# Reading an antibody interface on a phage connector protein

This site asks an antibody to handle two kinds of chemistry at once: a surface carrying both acidic and basic side chains, and a C-terminal tail where hydrophobic residues alternate with polar side chains and backbone groups. The target is the phage gp6-like head-tail connector protein from Endozoicomonas montiporae.

Target sequence: MQFLTLDQIKQQLRIELDNTDEDSYLELIGSAAESAVESYLNRSLYADEVPDDDSTGLVIKNHIQMAMLLIVTDFHENRCDTAEQTERTVPPLAERLLSAHRIINL

Starting antibody Fv: VH: QVQLQQSGAELVRPGASVTLSCKASGYDLLENSLHWVKQTPVHGLEWIGTIFPVDGDTAYNQKFKGKAILTAGKSSSTAYMELRSLTSEDSAVYYCTGETDYIAYWGQGTLVTVSA VL: DVVMTQTPLSLPVSLGDQASISCRSSQSLLDKNGNTYLHWYLQKPGQSPNLLIYKVSNRASGVPDRFSGSGSGTDFTLKISRVEAEDLGVYFCSQGYHHPPTFGGGTKLEIK

The two are predicted to dock like this:
């Protein structure tokens, strides 16, 4: 994970911070949530500054981190896809937090 | 009823600058971004860049960085593109475009003609 | 930049014919979540482009079911089952996955 911490995820999911039973799974869905947000925004995210060679990058903001945590919650409540592959969408509240910063797909 | 209404055609001289506008109705610029696209017979459609009116952030195609300057007025619901140091290469139709829920909205286009 | 190559450049048809337009990208448009960011636009004479198909095969609102899209990876196809007069114009494919977004050179659908 580049932007979320396990503590943030545990607080979001109401898991005790010293409970490490699911740490590997939480890392996986945290990384997946970070990737889902970048895919929705059509932009790379950065913690501090956008590199000169990335003309569409975005420095992460609190509402973007909140959207990631909402997606983690969704993944945690819905553990796996079915055997049929379907298009994934972000939850509606996450979408509302992200839409203003999205480079729309052309 | 989304509408993107662009400013009228421009006839300008080389070396000058011009500012094009795109007024959004029914398309909330505080919740959405807006793209600018150039169309010429030679190069077809080219993405220029995107304005994010909520905070004024921009993203540019590297080809147009320094040529185009994108801004927006939140209260006027209007996006602007300044084209600087005009040459004949800048003669084109310029569109503003947006999207919500995979419904694309395009302005009617603004013809810019650069002529000595 | 990702090059989008359309064939044919010009497609003369009679009304009622089936039409098929090809688009090839120089790189895969598939993200790690299974989304493929390939779109089709129609620009009718004197108009701005309009979205026709998004993400390979999804028809935009109000688009008739005679339009269908297919393909994967780098090879994509737009089909029109029975061409009507309102379908005439220039068709563009586009990709929105790789920076910068890029467009195909266009395919002009016109009457024989």
């Amino acid at each position: 994970m580049q932007f979320l911490t396990l503590d943030q995820i545990k607080q979001q999911l109401r898991i005790e911070l010293d409970n490490t039973d699911e740490d590997s799974y939480l890392e996986l869905i945290g990384s997946a949530a970070e990737s889902a947000v970048e895919s929705y925004l059509n932009r790379s995210l950065y913690a501090d500054e956008v590199p000169d060679d990335d003309s569409t990058g975005l420095v992460i903001k609190n509402h973007i981190q909140m959207a990631m945590l909402l997606i983690v919650t969704d993944f945690h409540e819905n553990r796996c896809d079915t055997a049929e592959q379907t298009e994934r969408t972000v939850p509606p509240l996450a979408e509302r937090l992200l839409s203003a910063h999205r480079i729309i797909n052309l | 009823q989304v509408q993107l209404q662009q400013s009228g055609a421009e006839l300008v001289r080389p070396g000058a600058s011009v500012t094009l506008s795109c007024k959004a109705s029914g398309y909330d610029l505080l919740e959405n971004s807006l793209h600018w696209v150039k169309q010429t017979p030679v190069h077809g459609l080219e993405w220029i860049g995107t304005i994010f009116p909520v905070d004024g952030d921009t993203a540019y195609n590297q080809k147009f960085k320094g040529k185009a300057i994108l801004t927006a007025g939140k209260s006027s619901s209007t996006a602007y593109m300044e084209l600087r140091s005009l040459t004949s290469e800048d003669s084109a139709v310029y569109y503003c475009t947006g999207e919500t829920d995979y419904i694309a909205y395009w302005g009617q286009g603004t013809l810019v003609t650069v002529s000595a | 930049d990702v090059v989008m190559t359309q064939t044919p450049l010009s497609l003369p048809v009679s009304l009622g014919d089936q039409a098929s337009i090809s688009c090839r990208s120089s790189q895969s448009l598939l993200d790690k979540n299974g989304n493929t960011y390939l779109h089709w636009y129609l620009q009718k004479p004197g108009q701005s482009p309009n979205l026709l198909i998004y993400k390979v095969s999804n028809r935009a609102s109000g688009v008739p079911d005679r339009f269908s899209g297919s393909g994967s990876g780098t090879d994509f196809t737009l089909k029109i089952s029975r061409v009507e007069a309102e379908d005439l114009g220039v068709y563009f494919c586009s990709q929105g996955y790789h920076h910068p977004p890029t467009f195909g050179g266009g395919t002009k659908l016109e009457i024989k």

Numbering runs sequentially along each chain, not by an antibody scheme. All structures and outcomes here are computed from models of the interface, not measured. Each variant is compared with the parent sequence, the best design up to that point. Replacements come in pairs, so neither alone can take the credit or blame.

## Heavy-chain F52Y and E99Y

Next to the parent sequence, this variant is predicted to bind far worse. Heavy-chain Phe52 lies against target Arg43 and His101 through Ile103, and heavy-chain Glu99 against target Ile104. The tyrosines may crowd these spots, but no reliable pose emerges to show it.

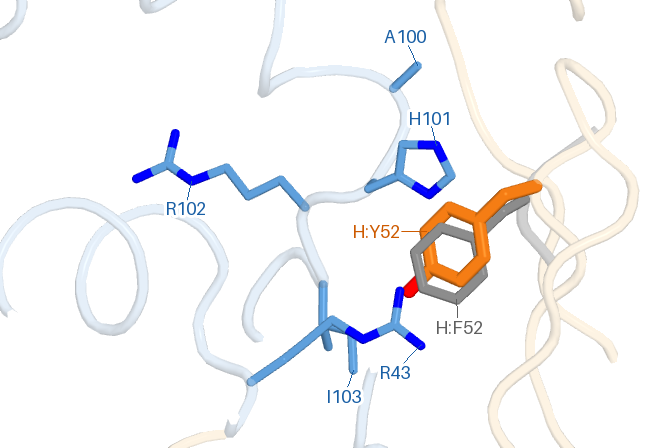
Heavy-chain F52Y beside target Arg43 and Ala100 through Ile103, with the old side chain gray, the new one orange and target residues blue. These views use one predicted model apiece and draw its polar contacts as dashes; only those that persist from model to model count as bonds in the text.

## Light-chain G96H and H99D

Here the modelled interaction is strongly disfavoured. In CDR-L3, the Gly96 backbone hydrogen-bonds to target Asn42, and His99 rests on target Thr56. The variant cannot be placed with confidence; possibly histidine is too bulky, or aspartate is repelled by the target's acidic Asp52–Asp54 stretch.

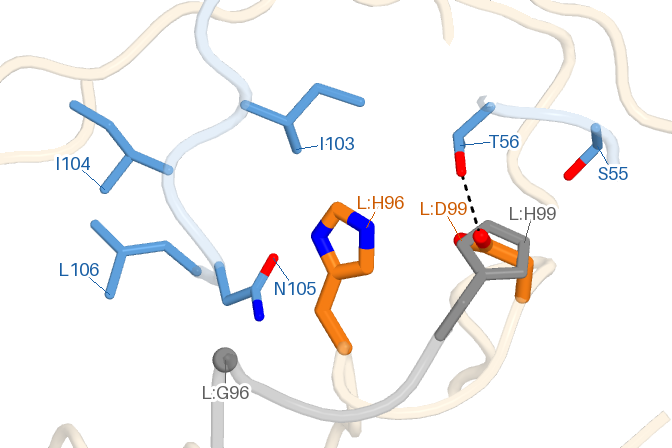
Light-chain H99D and G96H with target Ser55, Thr56 and Ile103 through Leu106.

## Light-chain K55T and Y97Q

The predicted affinity of this pair trails that of the parent sequence. Light-chain Lys55 has no stable contact and Tyr97 only grazes target Asn42. Such sparse contacts explain neither the decline nor the variant's uncertain pose.

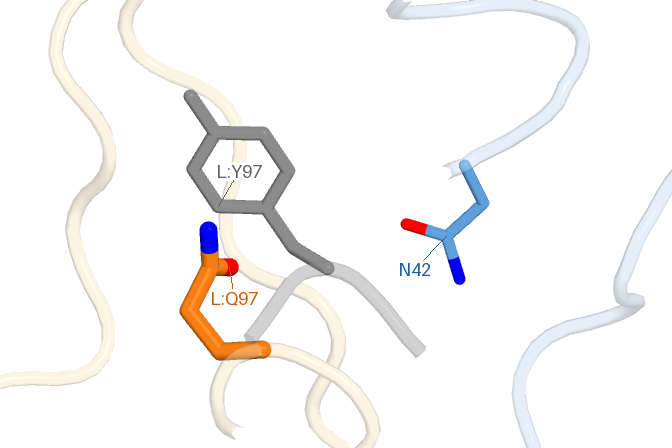
Light-chain Y97Q near target Asn42.

## Heavy-chain N32D and E99T

In the model, this form performs worse than the parent sequence. Heavy-chain Asn32 brushes target Ser99 and Ala100. Threonine may fail to reproduce the packing of heavy-chain Glu99 on target Ile104, though the pose is too doubtful to tell.

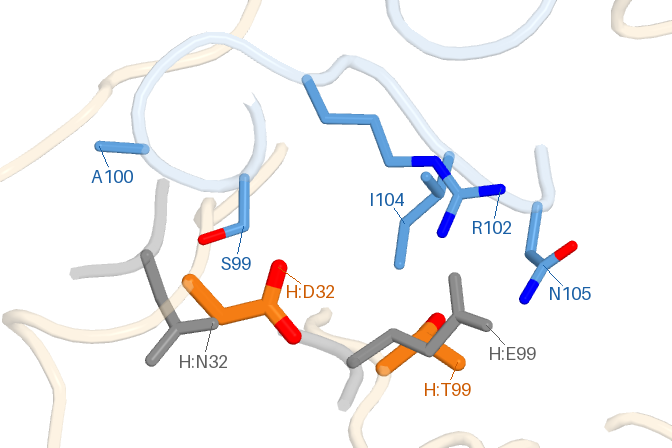
Heavy-chain E99T and N32D with target Ser99, Ala100, Arg102, Ile104 and Asn105.

## Heavy-chain S33R and light-chain P101M

The expected effect is weaker binding. Heavy-chain Ser33 hydrogen-bonds to the backbone of target Arg102, and light-chain Pro101 packs against target Leu106. No dependable pose results, but a long arginine seems a poor substitute for a hydroxyl held close to the target backbone.

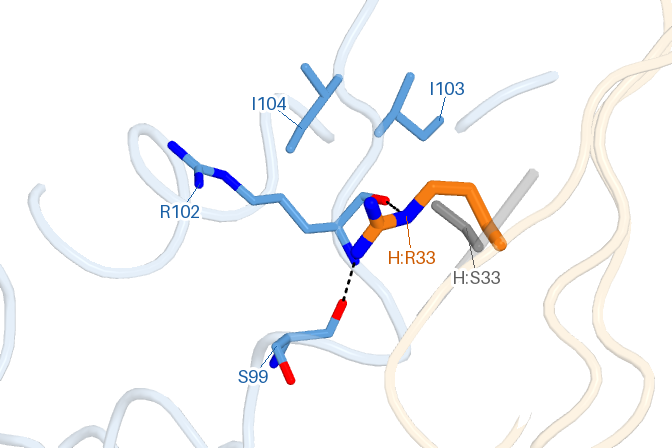
Heavy-chain S33R with target Ser99 and Arg102 through Ile104.

## Light-chain H99F and P101R

With these replacements, predicted affinity rises. Light-chain Phe99 keeps the contact with target Thr56. Light-chain Arg101 packs on target Leu106, as proline did, and adds a hydrogen bond to its backbone. Leu106 ends the chain, so a cation plausibly suits its carboxylate.

Around that leucine, heavy-chain Glu99 and light-chain Leu51 gain contact, while heavy-chain Trp47 and light-chain Ser94 and Phe103 lose it. Both replacements enter the parent sequence.

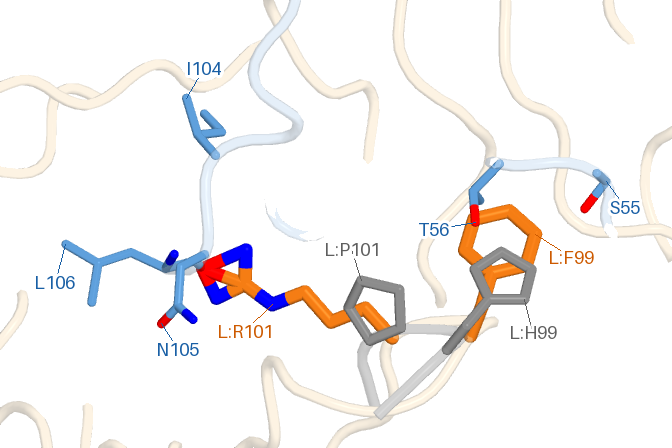
Light-chain H99F and P101R with target Ser55, Thr56 and Ile104 through Leu106.

## Heavy-chain D57E and light-chain Y37N

This variant is predicted to bind worse than the parent sequence. Heavy-chain Glu57 preserves the salt bridge to target Arg43 and also reaches target His101, but light-chain Asn37 gives up the tyrosine's packing on target Asn105. The pose shifts, and heavy-chain Ser33 and His35 lose their backbone hydrogen bonds to target Arg102 and Ile104. The new contacts apparently do not compensate.

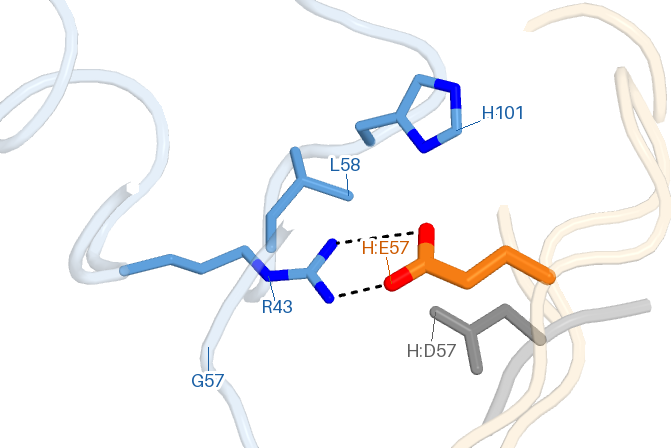
Heavy-chain D57E with target Arg43, Gly57, Leu58 and His101.

## Heavy-chain L30F and light-chain G96S

The computed interaction is heavily disfavoured. Heavy-chain residue 30 hardly meets target Ala100 in either form. Light-chain Gly96 bonds through its backbone to target Asn42 and Asn105; serine loses Asn42 and presses on Asn105 and Leu106. Heavy-chain Ser33 and His35 again lose their backbone bonds, suggesting that even a small side chain here displaces the tail.

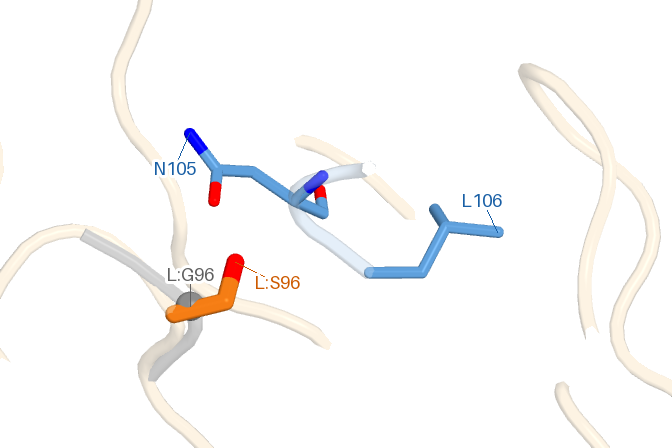
Light-chain G96S with target Asn105 and Leu106, the old binder laid onto the new pose.

## Heavy-chain S33T and light-chain Y37Q

Modelled affinity falls short of the parent sequence's. Light-chain Gln37 still packs on target Asn105, but heavy-chain Thr33 loses serine's bond to the target Arg102 backbone and merely skims Ala100. The pose moves and heavy-chain His35 releases target Ile104. Threonine's extra methyl may be hard to accommodate.

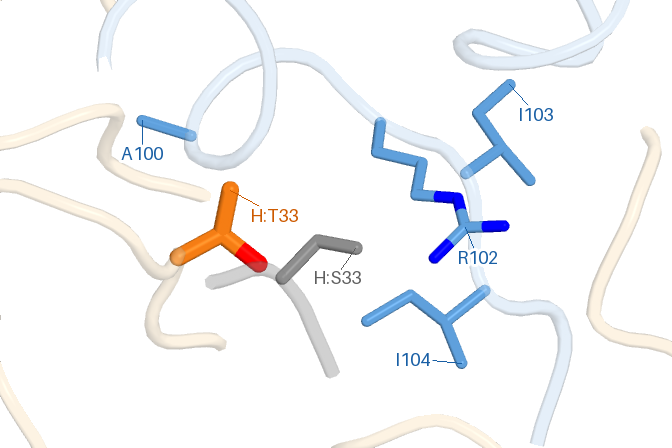
Heavy-chain S33T with target Ala100 and Arg102 through Ile104.

## Light-chain N58D and G96H

This form is expected to perform worse than the parent sequence. Light-chain residue 58 stays clear of the target. Light-chain His96, like serine, bonds to the target Asn105 backbone but loses Asn42, and the shifted pose breaks the same heavy-chain Ser33 and His35 bonds. Glycine's advantage is probably the room it leaves.

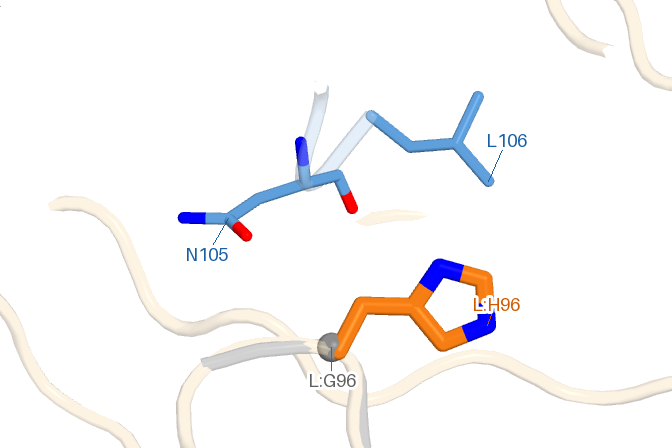
Light-chain G96H with target Asn105 and Leu106, the old binder laid onto the new pose.

## Heavy-chain E99D and light-chain Y54N

The predicted effect is stronger binding. Heavy-chain Glu99 forms a salt bridge with target Arg102 and packs on Ile104 and Leu106; the shorter aspartate instead hydrogen-bonds to both backbone and side chain of target Asn105. Light-chain Asn54 bonds to Asn105 too, where tyrosine only grazed Leu106.

As the pose shifts, heavy-chain Asp101 pairs with target Arg102, and heavy-chain His35 trades target Ile104 for Leu106, so its Ile104 bond is dispensable. Short polar groups appear well matched to the target's asparagine. Both replacements are carried forward.

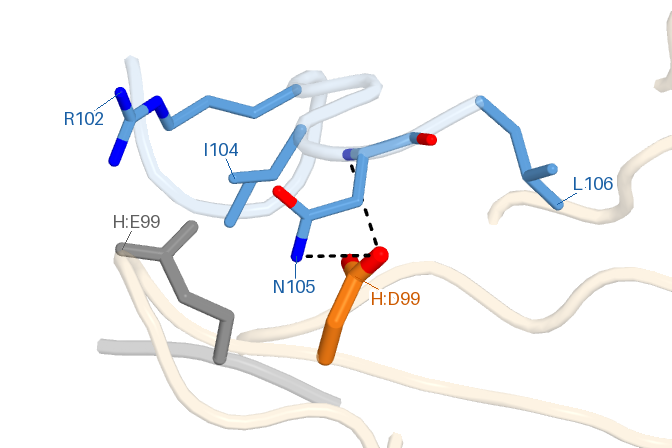
Heavy-chain E99D with target Arg102 and Ile104 through Leu106.

## Heavy-chain Y102H and light-chain F99M

Predicted affinity stays about where it was. Neither heavy-chain residue 102 makes a lasting contact. Light-chain Phe99 now spans target Asp53 through Thr56, whereas methionine touches only Thr56; new packing of heavy-chain Ala59 on target Ser55 may offset the difference. The parent sequence is unchanged.

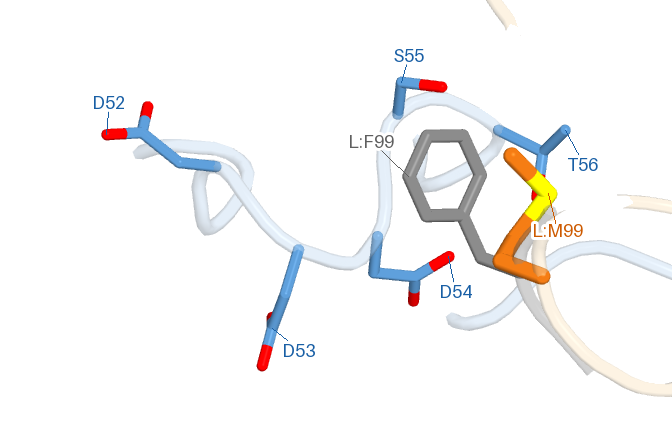
Light-chain F99M along target Asp52 through Thr56.

## Heavy-chain D55Y and light-chain K55D

Compared with the parent sequence, this variant is modelled to bind far worse. Tyrosine removes the charge that pairs heavy-chain Asp55 with target Lys61, while light-chain Lys55 has no steady contact to lose. Without a trustworthy pose, the cause remains open.

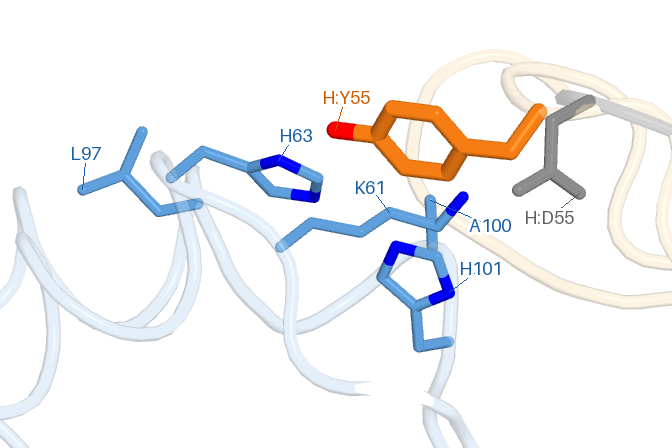
Heavy-chain D55Y with target Lys61, His63, Leu97, Ala100 and His101.

## Heavy-chain F52Q and D99Y

Interaction is predicted to be sharply disfavoured, and no convincing pose is found. The pair removes the heavy-chain ring lying on target Arg43, His101 and Ile103, along with the carboxylate holding target Asn105. Either loss could matter.

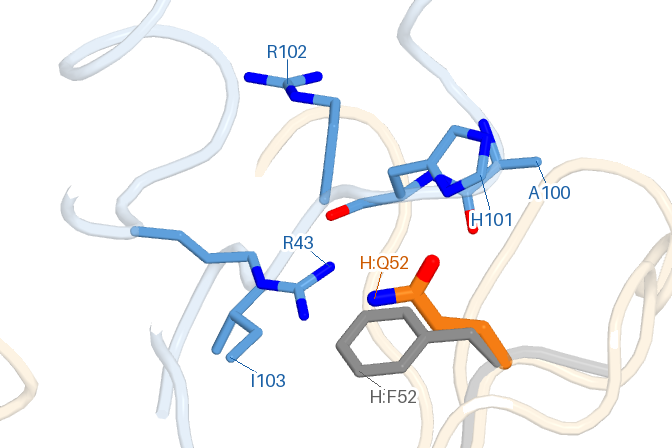
Heavy-chain F52Q with target Arg43 and Ala100 through Ile103, the variant laid onto the earlier design's pose.

## Heavy-chain F52D and light-chain R101K

The computed affinity lags far behind the parent sequence's. Heavy-chain Phe52 loses its packing, and light-chain Arg101 its backbone bonds to target Asn42 and Leu106. In a different pose, heavy-chain Asp52 pairs with target Lys61 and light-chain Lys101 with target Asp48. These salt bridges seem a poor exchange for the original fit.

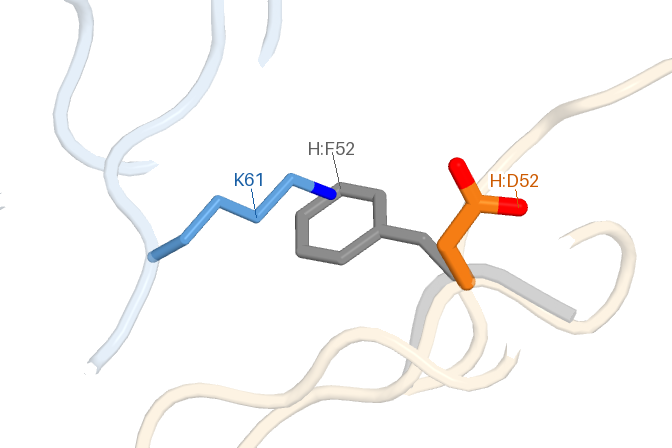
Heavy-chain F52D with target Lys61, the old binder laid onto the new pose.

## Heavy-chain E31L and D99V

This form is predicted to perform far worse than the parent sequence. Heavy-chain residue 31 remains at the fringe of target Ser99 and Ala100. Heavy-chain Val99 packs on target Ile104 and Leu106 but cannot make aspartate's bonds to Asn105, and the shifted pose costs contacts with target Ile103, Ser55 and Thr56. Hydrophobic packing apparently cannot replace those bonds.

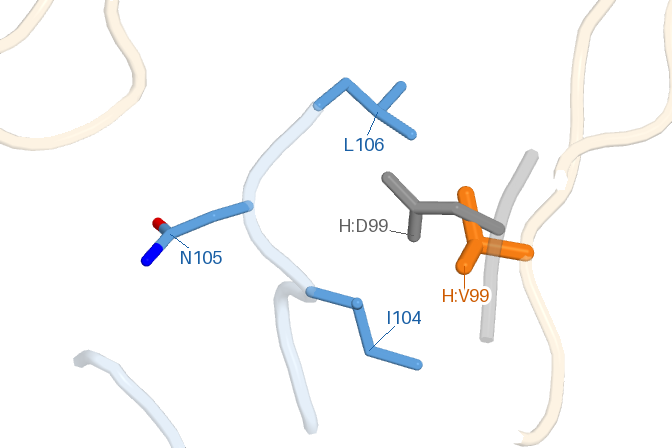
Heavy-chain D99V with target Ile104 through Leu106.

## Heavy-chain D101A and I103G

Binding is expected to strengthen. Heavy-chain Ala101 gives up the salt bridge to target Arg102, and heavy-chain residue 103 scarcely touches target Asn105 before or after. However, heavy-chain Asp99 gains a bond to the target Ile104 backbone, and heavy-chain Ala104 packs on target Asn105.

Trimming CDR-H3 may let it settle against the tail, even though the bridge from heavy-chain Asp55 to target Lys61 and the bond from light-chain Arg101 to target Asn42 disappear. Both replacements are kept.

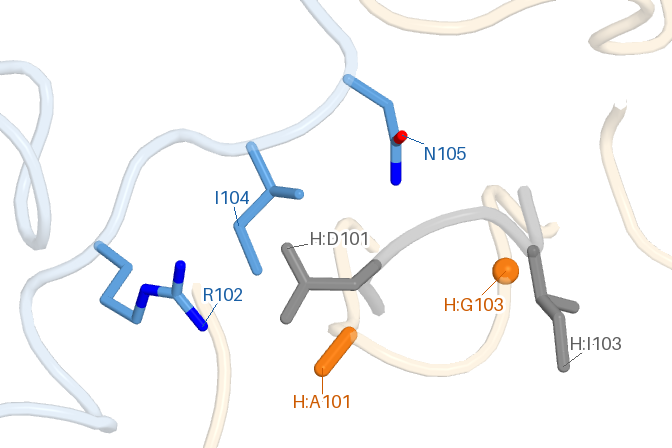
Heavy-chain D101A and I103G with target Arg102, Ile104 and Asn105.

## What this target wants

The best design combines heavy-chain E99D, D101A and I103G with light-chain Y54N, H99F and P101R. It has a confidently modelled interface and is predicted to bind far better than the starting antibody.

Final sequence: VH: QVQLQQSGAELVRPGASVTLSCKASGYDLLENSLHWVKQTPVHGLEWIGTIFPVDGDTAYNQKFKGKAILTAGKSSSTAYMELRSLTSEDSAVYYCTGDTAYGAYWGQGTLVTVSA VL: DVVMTQTPLSLPVSLGDQASISCRSSQSLLDKNGNTYLHWYLQKPGQSPNLLINKVSNRASGVPDRFSGSGSGTDFTLKISRVEAEDLGVYFCSQGYHFPRTFGGGTKLEIK

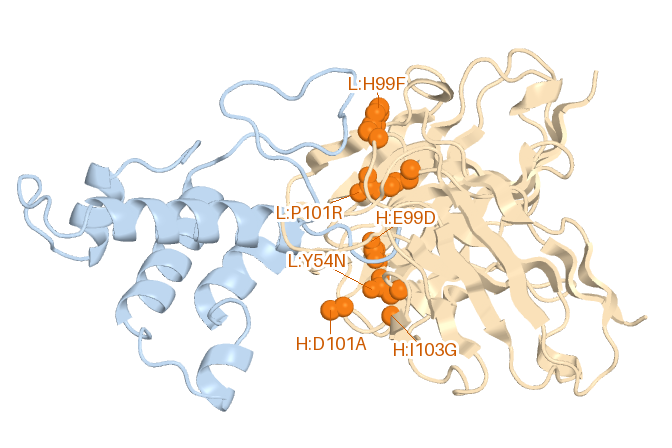
The final complex, with the target pale blue, the binder pale orange and side chains differing from the start as orange spheres.

The predictions favor a close, polar grip on the target's tail. Short hydrogen-bonding side chains, heavy-chain Asp99 and light-chain Asn54, hold target Asn105 and the Ile104 backbone, while light-chain Arg101 meets the terminal Leu106. Heavy-chain Ser33 and light-chain Gly96 are best left small, and compact residues suit heavy-chain positions 101 and 103.

Alongside that grip, the models favor phenylalanine at heavy-chain 52 over target Arg43, His101 and Ile103, an acid at heavy-chain 57 for Arg43, and a nonpolar side chain at light-chain 99 against the target's Asp53–Thr56 loop.

They argue against bulky or branched residues at heavy-chain 33 and 99, any tested side chain at light-chain 96, and polar replacements for heavy-chain Phe52, though each lesson rests on paired changes. Salt bridges alone are a poor guide, since the best design does without those to target Lys61 and Arg102.